# Side-chain replacements in a minibinder against an SCO0607 family lipoprotein

The surface covered by the binder comprised a short β-strand, the loops around it and stretches near both ends of the target, an SCO0607 family lipoprotein from an unclassified Streptomyces. The binder was a helical miniprotein of 77 residues. All structures and changes in binding described here were computed, and none was checked by experiment.

Target sequence: MKDAICRGGEYPVMTVGGTGSACVSDGKPPPEGFTRYPDGKVPEHVDDSWDVYWRTHTLDDKGTIIDAPAPR

Starting binder sequence: SNLSIKEIEAILDRYRRMLRRNFGMNFTVRDLLDEKVIAQIARFIIAMYGEDTPPYAFDMIRDILRLRRLYFRLLAQ

This is the structural model for those sequences.
Amino acid sequence: MKDAICRGGEYPVMTVGGTGSACVSDGKPPPEGFTRYPDGKVPEHVDDSWDVYWRTHTLDDKGTIIDAPAPR
Amino acid sequence: SNLSIKEIEAILDRYRRMLRRNFGMNFTVRDLLDEKVIAQIARFIIAMYGEDTPPYAFDMIRDILRLRRLYFRLLAQ
């Protein structure tokens, strides 16, 4: 557990309906197609337990946790 | 093309590291083989940088799409 997911002044967002994440500057909303992580399930460091969890799980349009789809 | 599956994965891993380092994005090599994910990456970069988007970002996205197509073509053989 070495690297923070985001630098200071940024917050993590996750892909809706797929895997992968990005960092958004504080004060800006998540761009289209991304959302904030659910409370209590936010990764803090690369490869921490929540970072690994979200490699196989995502959120649908309603915010429900679902299995991540296979790549296509 | 002369690229092997392993060589494609290595190039995509270099792009994975560039996405993390230069754009604050965390995607796996497996993610970079998914066309919807690649489109989301492009949309994110444009949303965050707008007119300040570095020109190499477009070249990178195009190359990732090309490598994905080649990857699946080789798997189908």

Each mutant was made from, and compared with, the best design at that point, termed the parent sequence.

## F44I

In this binder, F44I was predicted to reduce binding sharply. Phe44, in the binder's third helix, had rested on a hydrophobic patch formed by target Ala22, Val24, Pro31 and Phe34. With isoleucine, no reliable complex could be modelled, perhaps because the shorter, branched side chain could not cover what the flat ring had. Phe44 was retained.

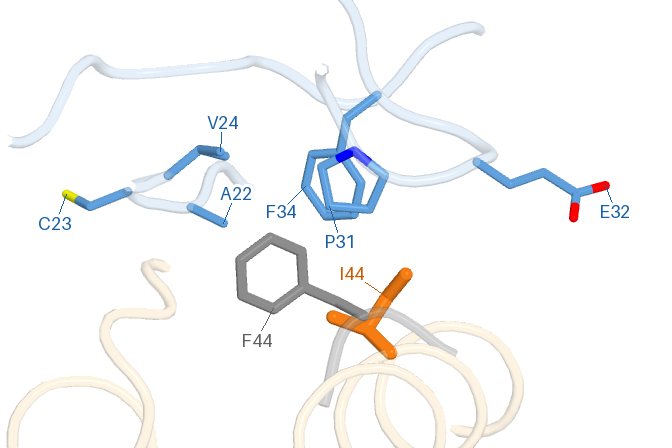
F44I beside target Ala22, Val24, Pro31 and Phe34, with the old side chain in gray, the new in orange and target residues in blue. Here and below, any dashes link polar atoms that lie close in one sampled model; the discussion ignores those that don't recur across predictions.

## E35I

On a first computed assessment, E35I seemed neutral for binding. Binder Glu35, in the third helix, had formed a backbone-to-backbone hydrogen bond with target Arg72, and isoleucine preserved it. A bond between main-chain atoms probably asked little of the side chain. The replacement was not adopted.

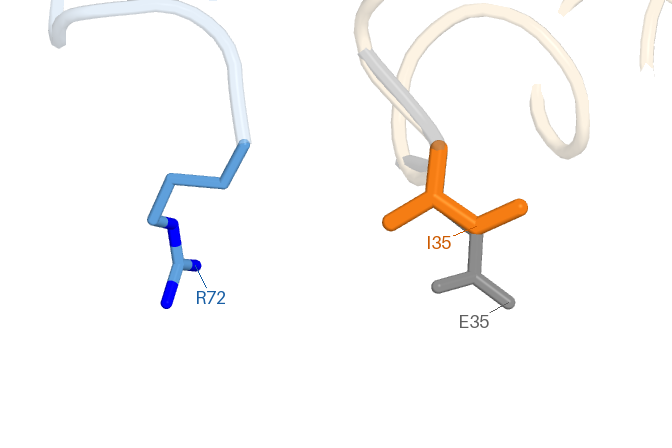
E35I shown with target Arg72.

## F44W

The F44W mutant was predicted to lose much of its affinity. Tryptophan met the same target patch as phenylalanine, but binder Met48 left target Pro31, while binder Thr28 reached target Arg55. The larger ring may have shifted the binder's seating. Together with F44I, this suggested a patch sensitive to shape as well as hydrophobicity, and Phe44 stayed.

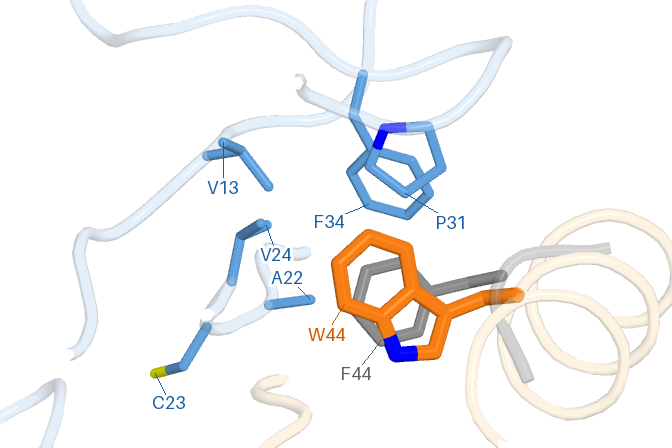
F44W among target Val13, Ala22, Val24, Pro31 and Phe34.

## Q40N

Under Q40N, predicted affinity for the target went up. Both glutamine and asparagine lay against target Phe34 from the third helix, and binder Met48 gained a contact with target Lys28. Asparagine keeps the amide but is one methylene shorter, which may have let the helix settle more comfortably. This mutant became the parent sequence.

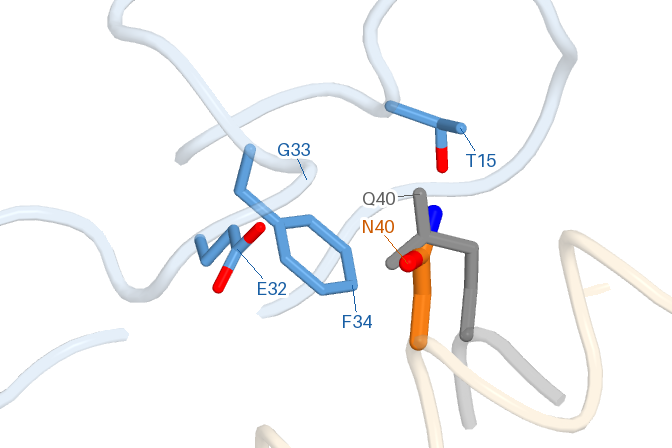
Q40N near target Thr15, Glu32, Gly33 and Phe34.

## N40F

Following N40F, the binder was expected to bind far less tightly. Binder Asn40 had touched target Phe34, but offering that ring an aromatic partner left no dependable binding mode. The space plausibly suited a compact side chain and was overcrowded by phenylalanine. Asn40 was kept.

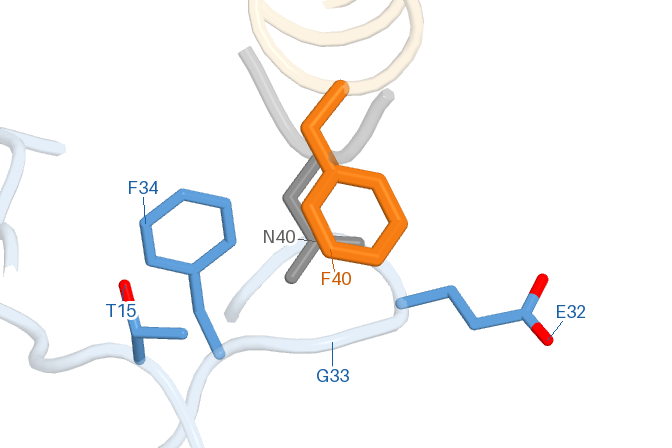
N40F with target Thr15, Glu32, Gly33 and Phe34.

## D31K and R43L

D31K with R43L left the modelled hold on the target much looser than that of the parent sequence. In the binder, Asp31 of the second helix had hydrogen-bonded to target Thr19, whereas Arg43 of the third only grazed target Glu32. The mutant could not be placed with confidence. Exchanging a short acceptor for a long cation was one possible cause, but the replacements were not separated, and both were dropped.

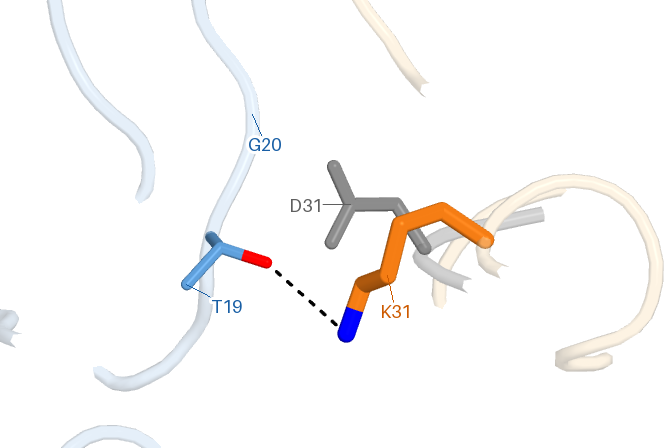
D31K beside target Thr19 and Gly20.

## R43F and F44I

In this binder, R43F with F44I greatly reduced predicted binding. Binder Arg43 had been marginal to target Glu32, while Phe44 had covered the target's hydrophobic patch, and no trustworthy complex emerged without them. F44I had done the same alone in the starting design, so it probably sufficed, leaving the effect of R43F unknown. Neither was kept.

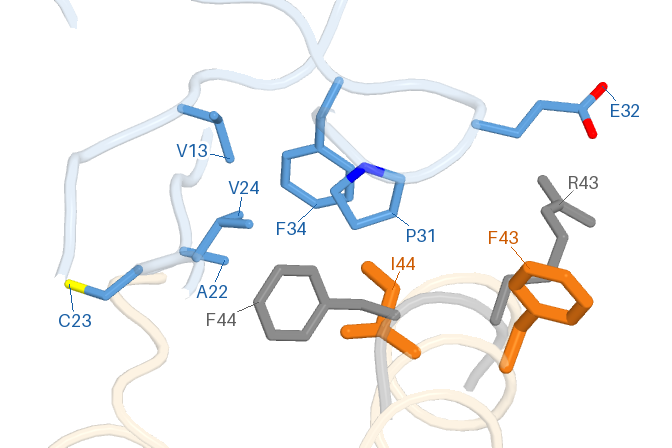
R43F and F44I near target Ala22, Val24, Pro31, Glu32 and Phe34.

## N26D

At first sight, N26D made little difference to computed binding. Binder Asn26, in the loop after the first helix, had held target Ser21 through backbone pairing and a further hydrogen bond. Aspartate kept only the pairing, and binder Arg20 lost its bonds to the backbone of target Ala4 and Ile5. The lost bonds thus appeared dispensable. The parent sequence was unchanged.

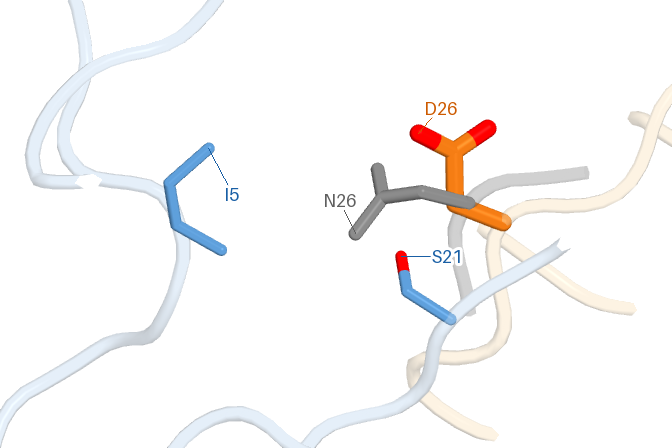
N26D shown with target Ile5 and Ser21.

## F27W

The F27W mutant suffered a large loss of predicted affinity and was discarded. Phe27, in the same binder loop, had lain against target Thr19, Gly20, Ser21 and Phe34, and tryptophan retained all but Ser21. That small difference hardly explained the result, although the bulkier indole may have fitted poorly so near the target backbone.

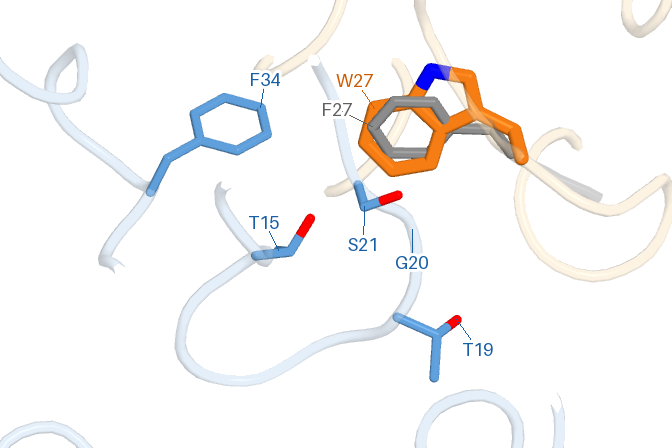
F27W among target Thr15, Thr19, Gly20, Ser21 and Phe34.

## D31N and A47W

Under D31N and A47W, modelled affinity went down. Binder Asn31 still hydrogen-bonded to target Thr19 but no longer packed against it. In the third helix, Trp47 added target Pro29 to alanine's contact with target Pro31. Meanwhile, binder Phe27, Glu35 and Met48 lost interactions with target Thr19, Arg72 and Lys28, respectively. These scattered losses suggested a shift of the binder, attributable to neither replacement alone, and both were set aside.

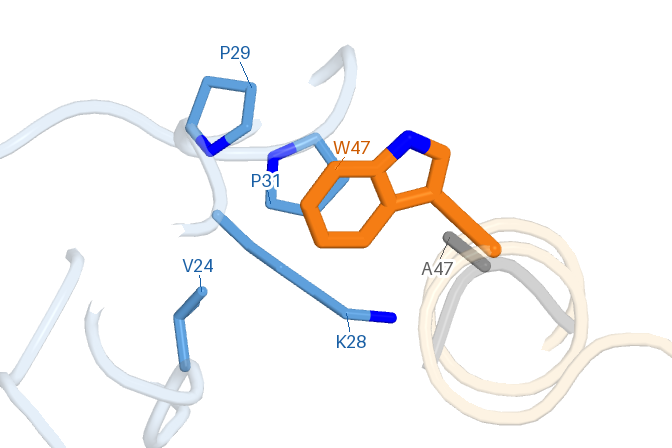
A47W beside target Val24, Lys28, Pro29 and Pro31.

## N40F and M48F

Following N40F and M48F, much weaker binding was predicted. Binder Asn40 had met target Phe34, and Met48, further along the third helix, had contacted target Val24, Lys28 and Pro31. The mutant found no convincing position on the target. Because N40F alone had behaved likewise, nothing could be concluded about M48F. The parent sequence stood.

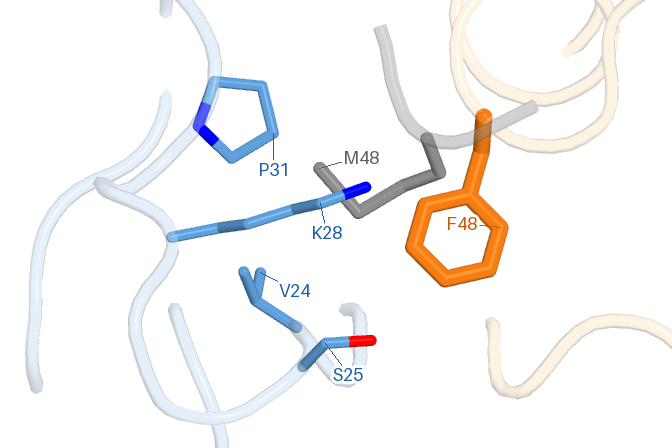
M48F near target Val24, Ser25, Lys28 and Pro31.

## D34P

D34P left the binder's predicted hold looser. Like aspartate, proline leaned on target Pro71 from the loop between the second and third helices. However, binder Glu35 lost its backbone bond to target Arg72, and binder Asn26 lost a hydrogen bond to target Ser21. Proline's restricted backbone may have distorted the turn, and it was not adopted.

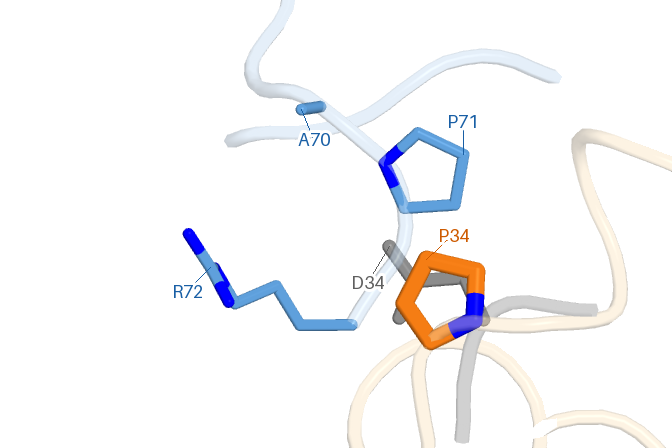
D34P beside target Ala70, Pro71 and Arg72.

## D34V

In this binder, D34V reduced computed binding. Valine preserved the packing against target Pro71, so the contacts offered no explanation. As a β-branched residue it also limits backbone geometry, which hinted that conformational freedom mattered in this turn. Binder Asp34 remained.

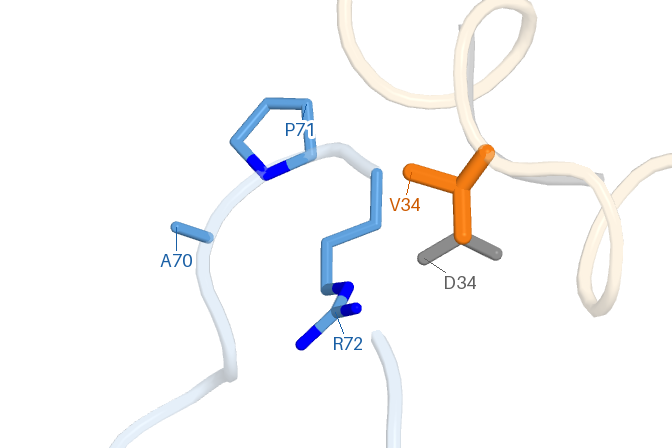
D34V with target Ala70, Pro71 and Arg72.

## N26S and L33F

On a quick reading of the prediction, N26S with L33F seemed binding-neutral. Binder Ser26 kept only the backbone pairing with target Ser21. In the second helix, Leu33 had skimmed target Pro71 and Arg72, and phenylalanine skimmed just the latter. Binder Arg43 gained packing with target Glu32, while binder Arg20 lost its bond to target Ala4. Position 26 again seemed tolerant, but neither replacement was carried forward.

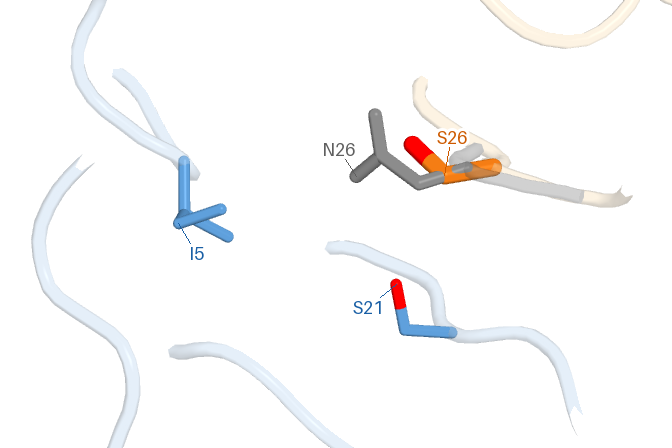
N26S near target Ile5 and Ser21.

## A47S

The A47S mutant kept its predicted affinity. Serine sat against target Pro31 as alanine had, although binder Met48 no longer packed against target Lys28. A small hydroxyl was apparently tolerated, and the Lys28 contact that had arrived with Q40N now looked an unlikely explanation for that gain. Binder Ala47 was retained.

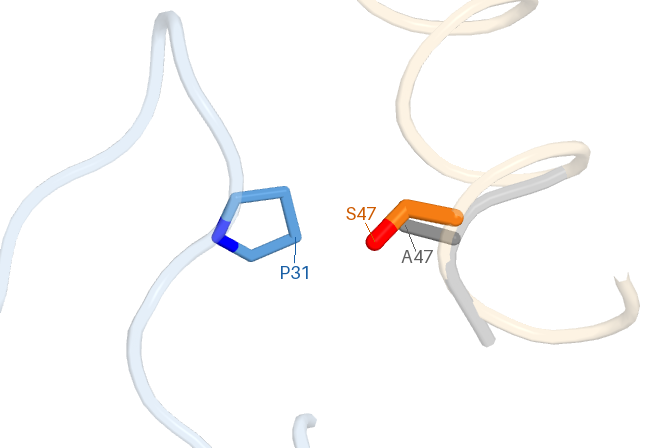
A47S beside target Pro31.

## R20K and F27N

Under R20K and F27N, computed affinity held steady. Arg20, in the binder's first helix, had formed a salt bridge with target Asp3 and hydrogen bonds to the backbone of Ala4 and Ile5, whereas lysine made only glancing contact. Binder Asn27 gave up the ring's packing and merely brushed target Gly20 and Ser21.

Binder Met25 gained contact with target Phe34, binder Asn26 traded a hydrogen bond with target Ser21 for packing, and binder Met48 lost its packing with target Lys28. Either the gains compensated, or the replaced side chains had contributed less than their contacts implied. The parent sequence was kept.

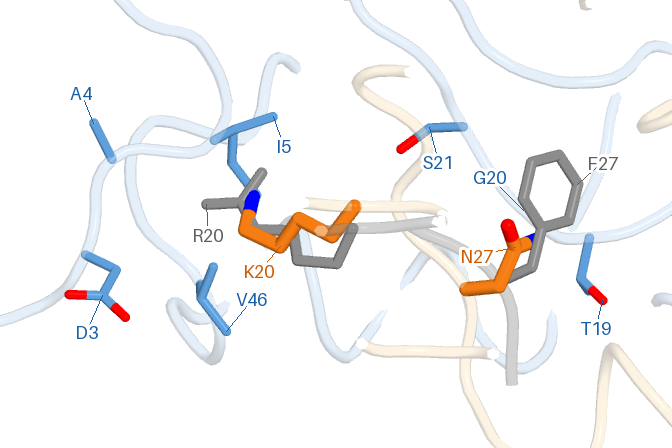
R20K and F27N with target Asp3, Ala4, Ile5, Thr19, Gly20 and Ser21.

## D34A

Following D34A, the binder was expected to bind about as tightly as the parent sequence, which stayed in place. Alanine maintained the contact with target Pro71. The carboxylate therefore seemed unnecessary, supporting the inference that proline and valine had been penalized for their shape or backbone preferences.

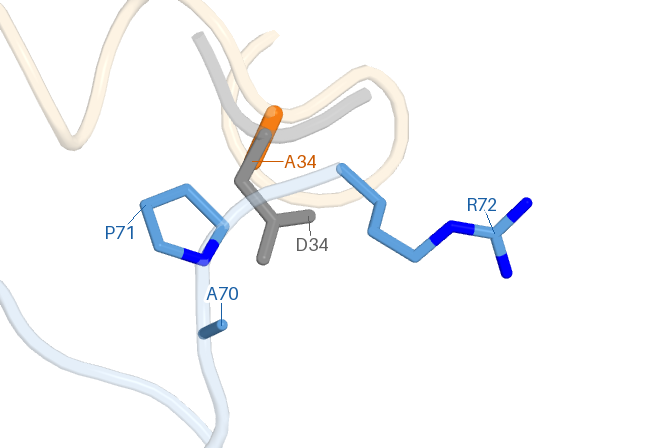
D34A near target Ala70, Pro71 and Arg72.

## F27N and V37E

F27N with V37E left the modelled hold on the target tighter. Binder Val37, in the third helix, had scarcely reached target Thr19. Glutamate hydrogen-bonded to target Thr15 and the backbone of Thr19 and Gly20, and packed against Thr15 and Gly18. Binder Asn27 again only brushed target Gly20 and Ser21. Binder Asn26 and Asn40 gained packing with target Ser21 and Thr15, respectively, while binder Met48 lost its packing with target Lys28.

Glycine-rich loops often expose backbone amides that suit a carboxylate. Since F27N had brought no gain alongside R20K, glutamate was the likelier contributor, but V37E was never tested alone, and removing the ring may have made room for it. Both replacements entered the parent sequence.

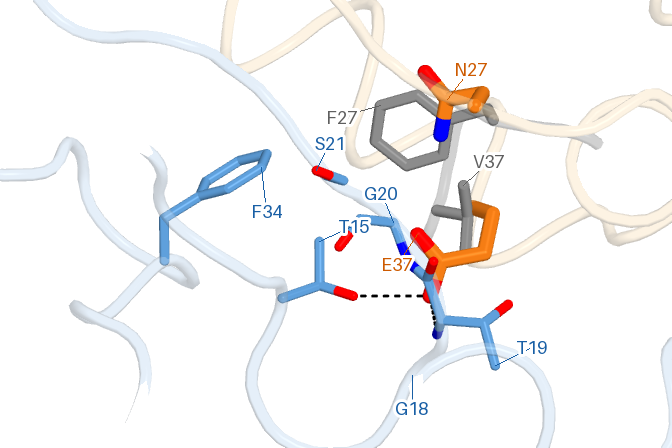
F27N and V37E among target Thr15, Gly18, Thr19, Gly20, Ser21 and Phe34.

## R20P and R68F

In this binder, R20P with R68F was predicted to reduce binding severely. Binder Arg20 had bonded to the backbone of target Ala4 and Ile5, and Arg68, in the fourth helix, to that of target Arg72. No credible complex was obtained. Neither new side chain could donate such bonds, and proline may also have disrupted the first helix, but these effects could not be separated. Both replacements were rejected.

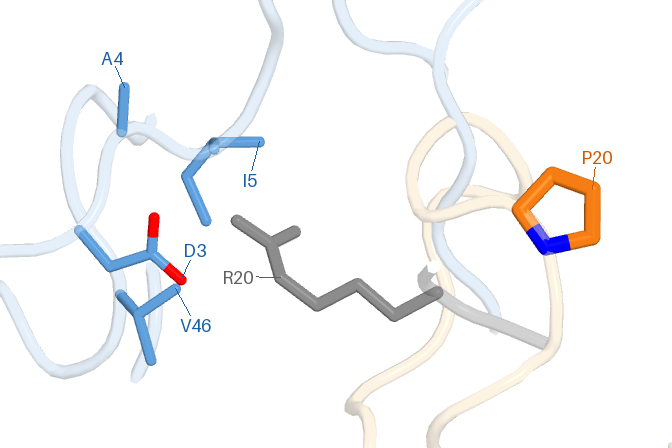
R20P laid onto the pose of the parent sequence, with target Asp3, Ala4, Ile5 and Val46.

## The design carrying F27N, V37E and Q40N

The best design overall combined F27N, V37E and Q40N. It was predicted to bind far better than the starting design, and its interface was modelled with confidence.

Final binder sequence: SNLSIKEIEAILDRYRRMLRRNFGMNNTVRDLLDEKEIANIARFIIAMYGEDTPPYAFDMIRDILRLRRLYFRLLAQ

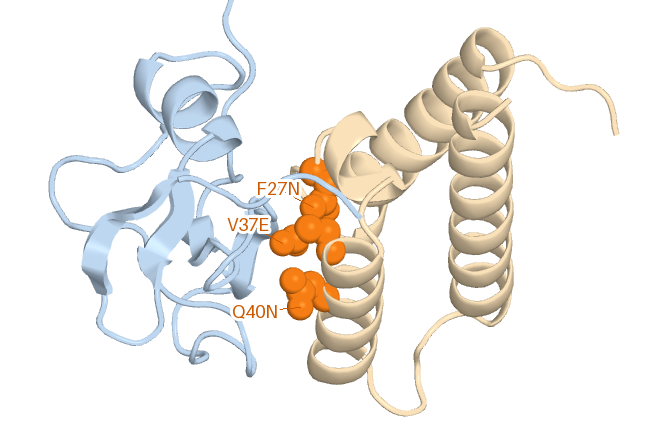
The whole final complex, with the target in pale blue, the binder in pale orange and side chains differing from the start as orange spheres.

## What the target wanted from a binder

The predictions favored phenylalanine at binder position 44, over target Ala22, Val24, Pro31 and Phe34, with a compact asparagine nearby at position 40. They also favored glutamate at binder position 37, engaging the target loop from Thr15 to Gly20, in combination with asparagine at 27. Backbone bonds from binder positions 24, 26 and 35 to target Cys23, Ser21 and Arg72 accompanied this core, and positions 26 and 35 accepted other side chains. Binder Asp31 and Arg68, and a basic residue at 20, seemed prudent to keep, although they were examined only in double mutants.

The predictions disfavored isoleucine or tryptophan at binder position 44, phenylalanine at 40, tryptophan at 27, and proline or valine in the turn at 34. No mutant that added aromatic bulk improved predicted binding, and the gains came with polar side chains fitted around the existing hydrophobic contact.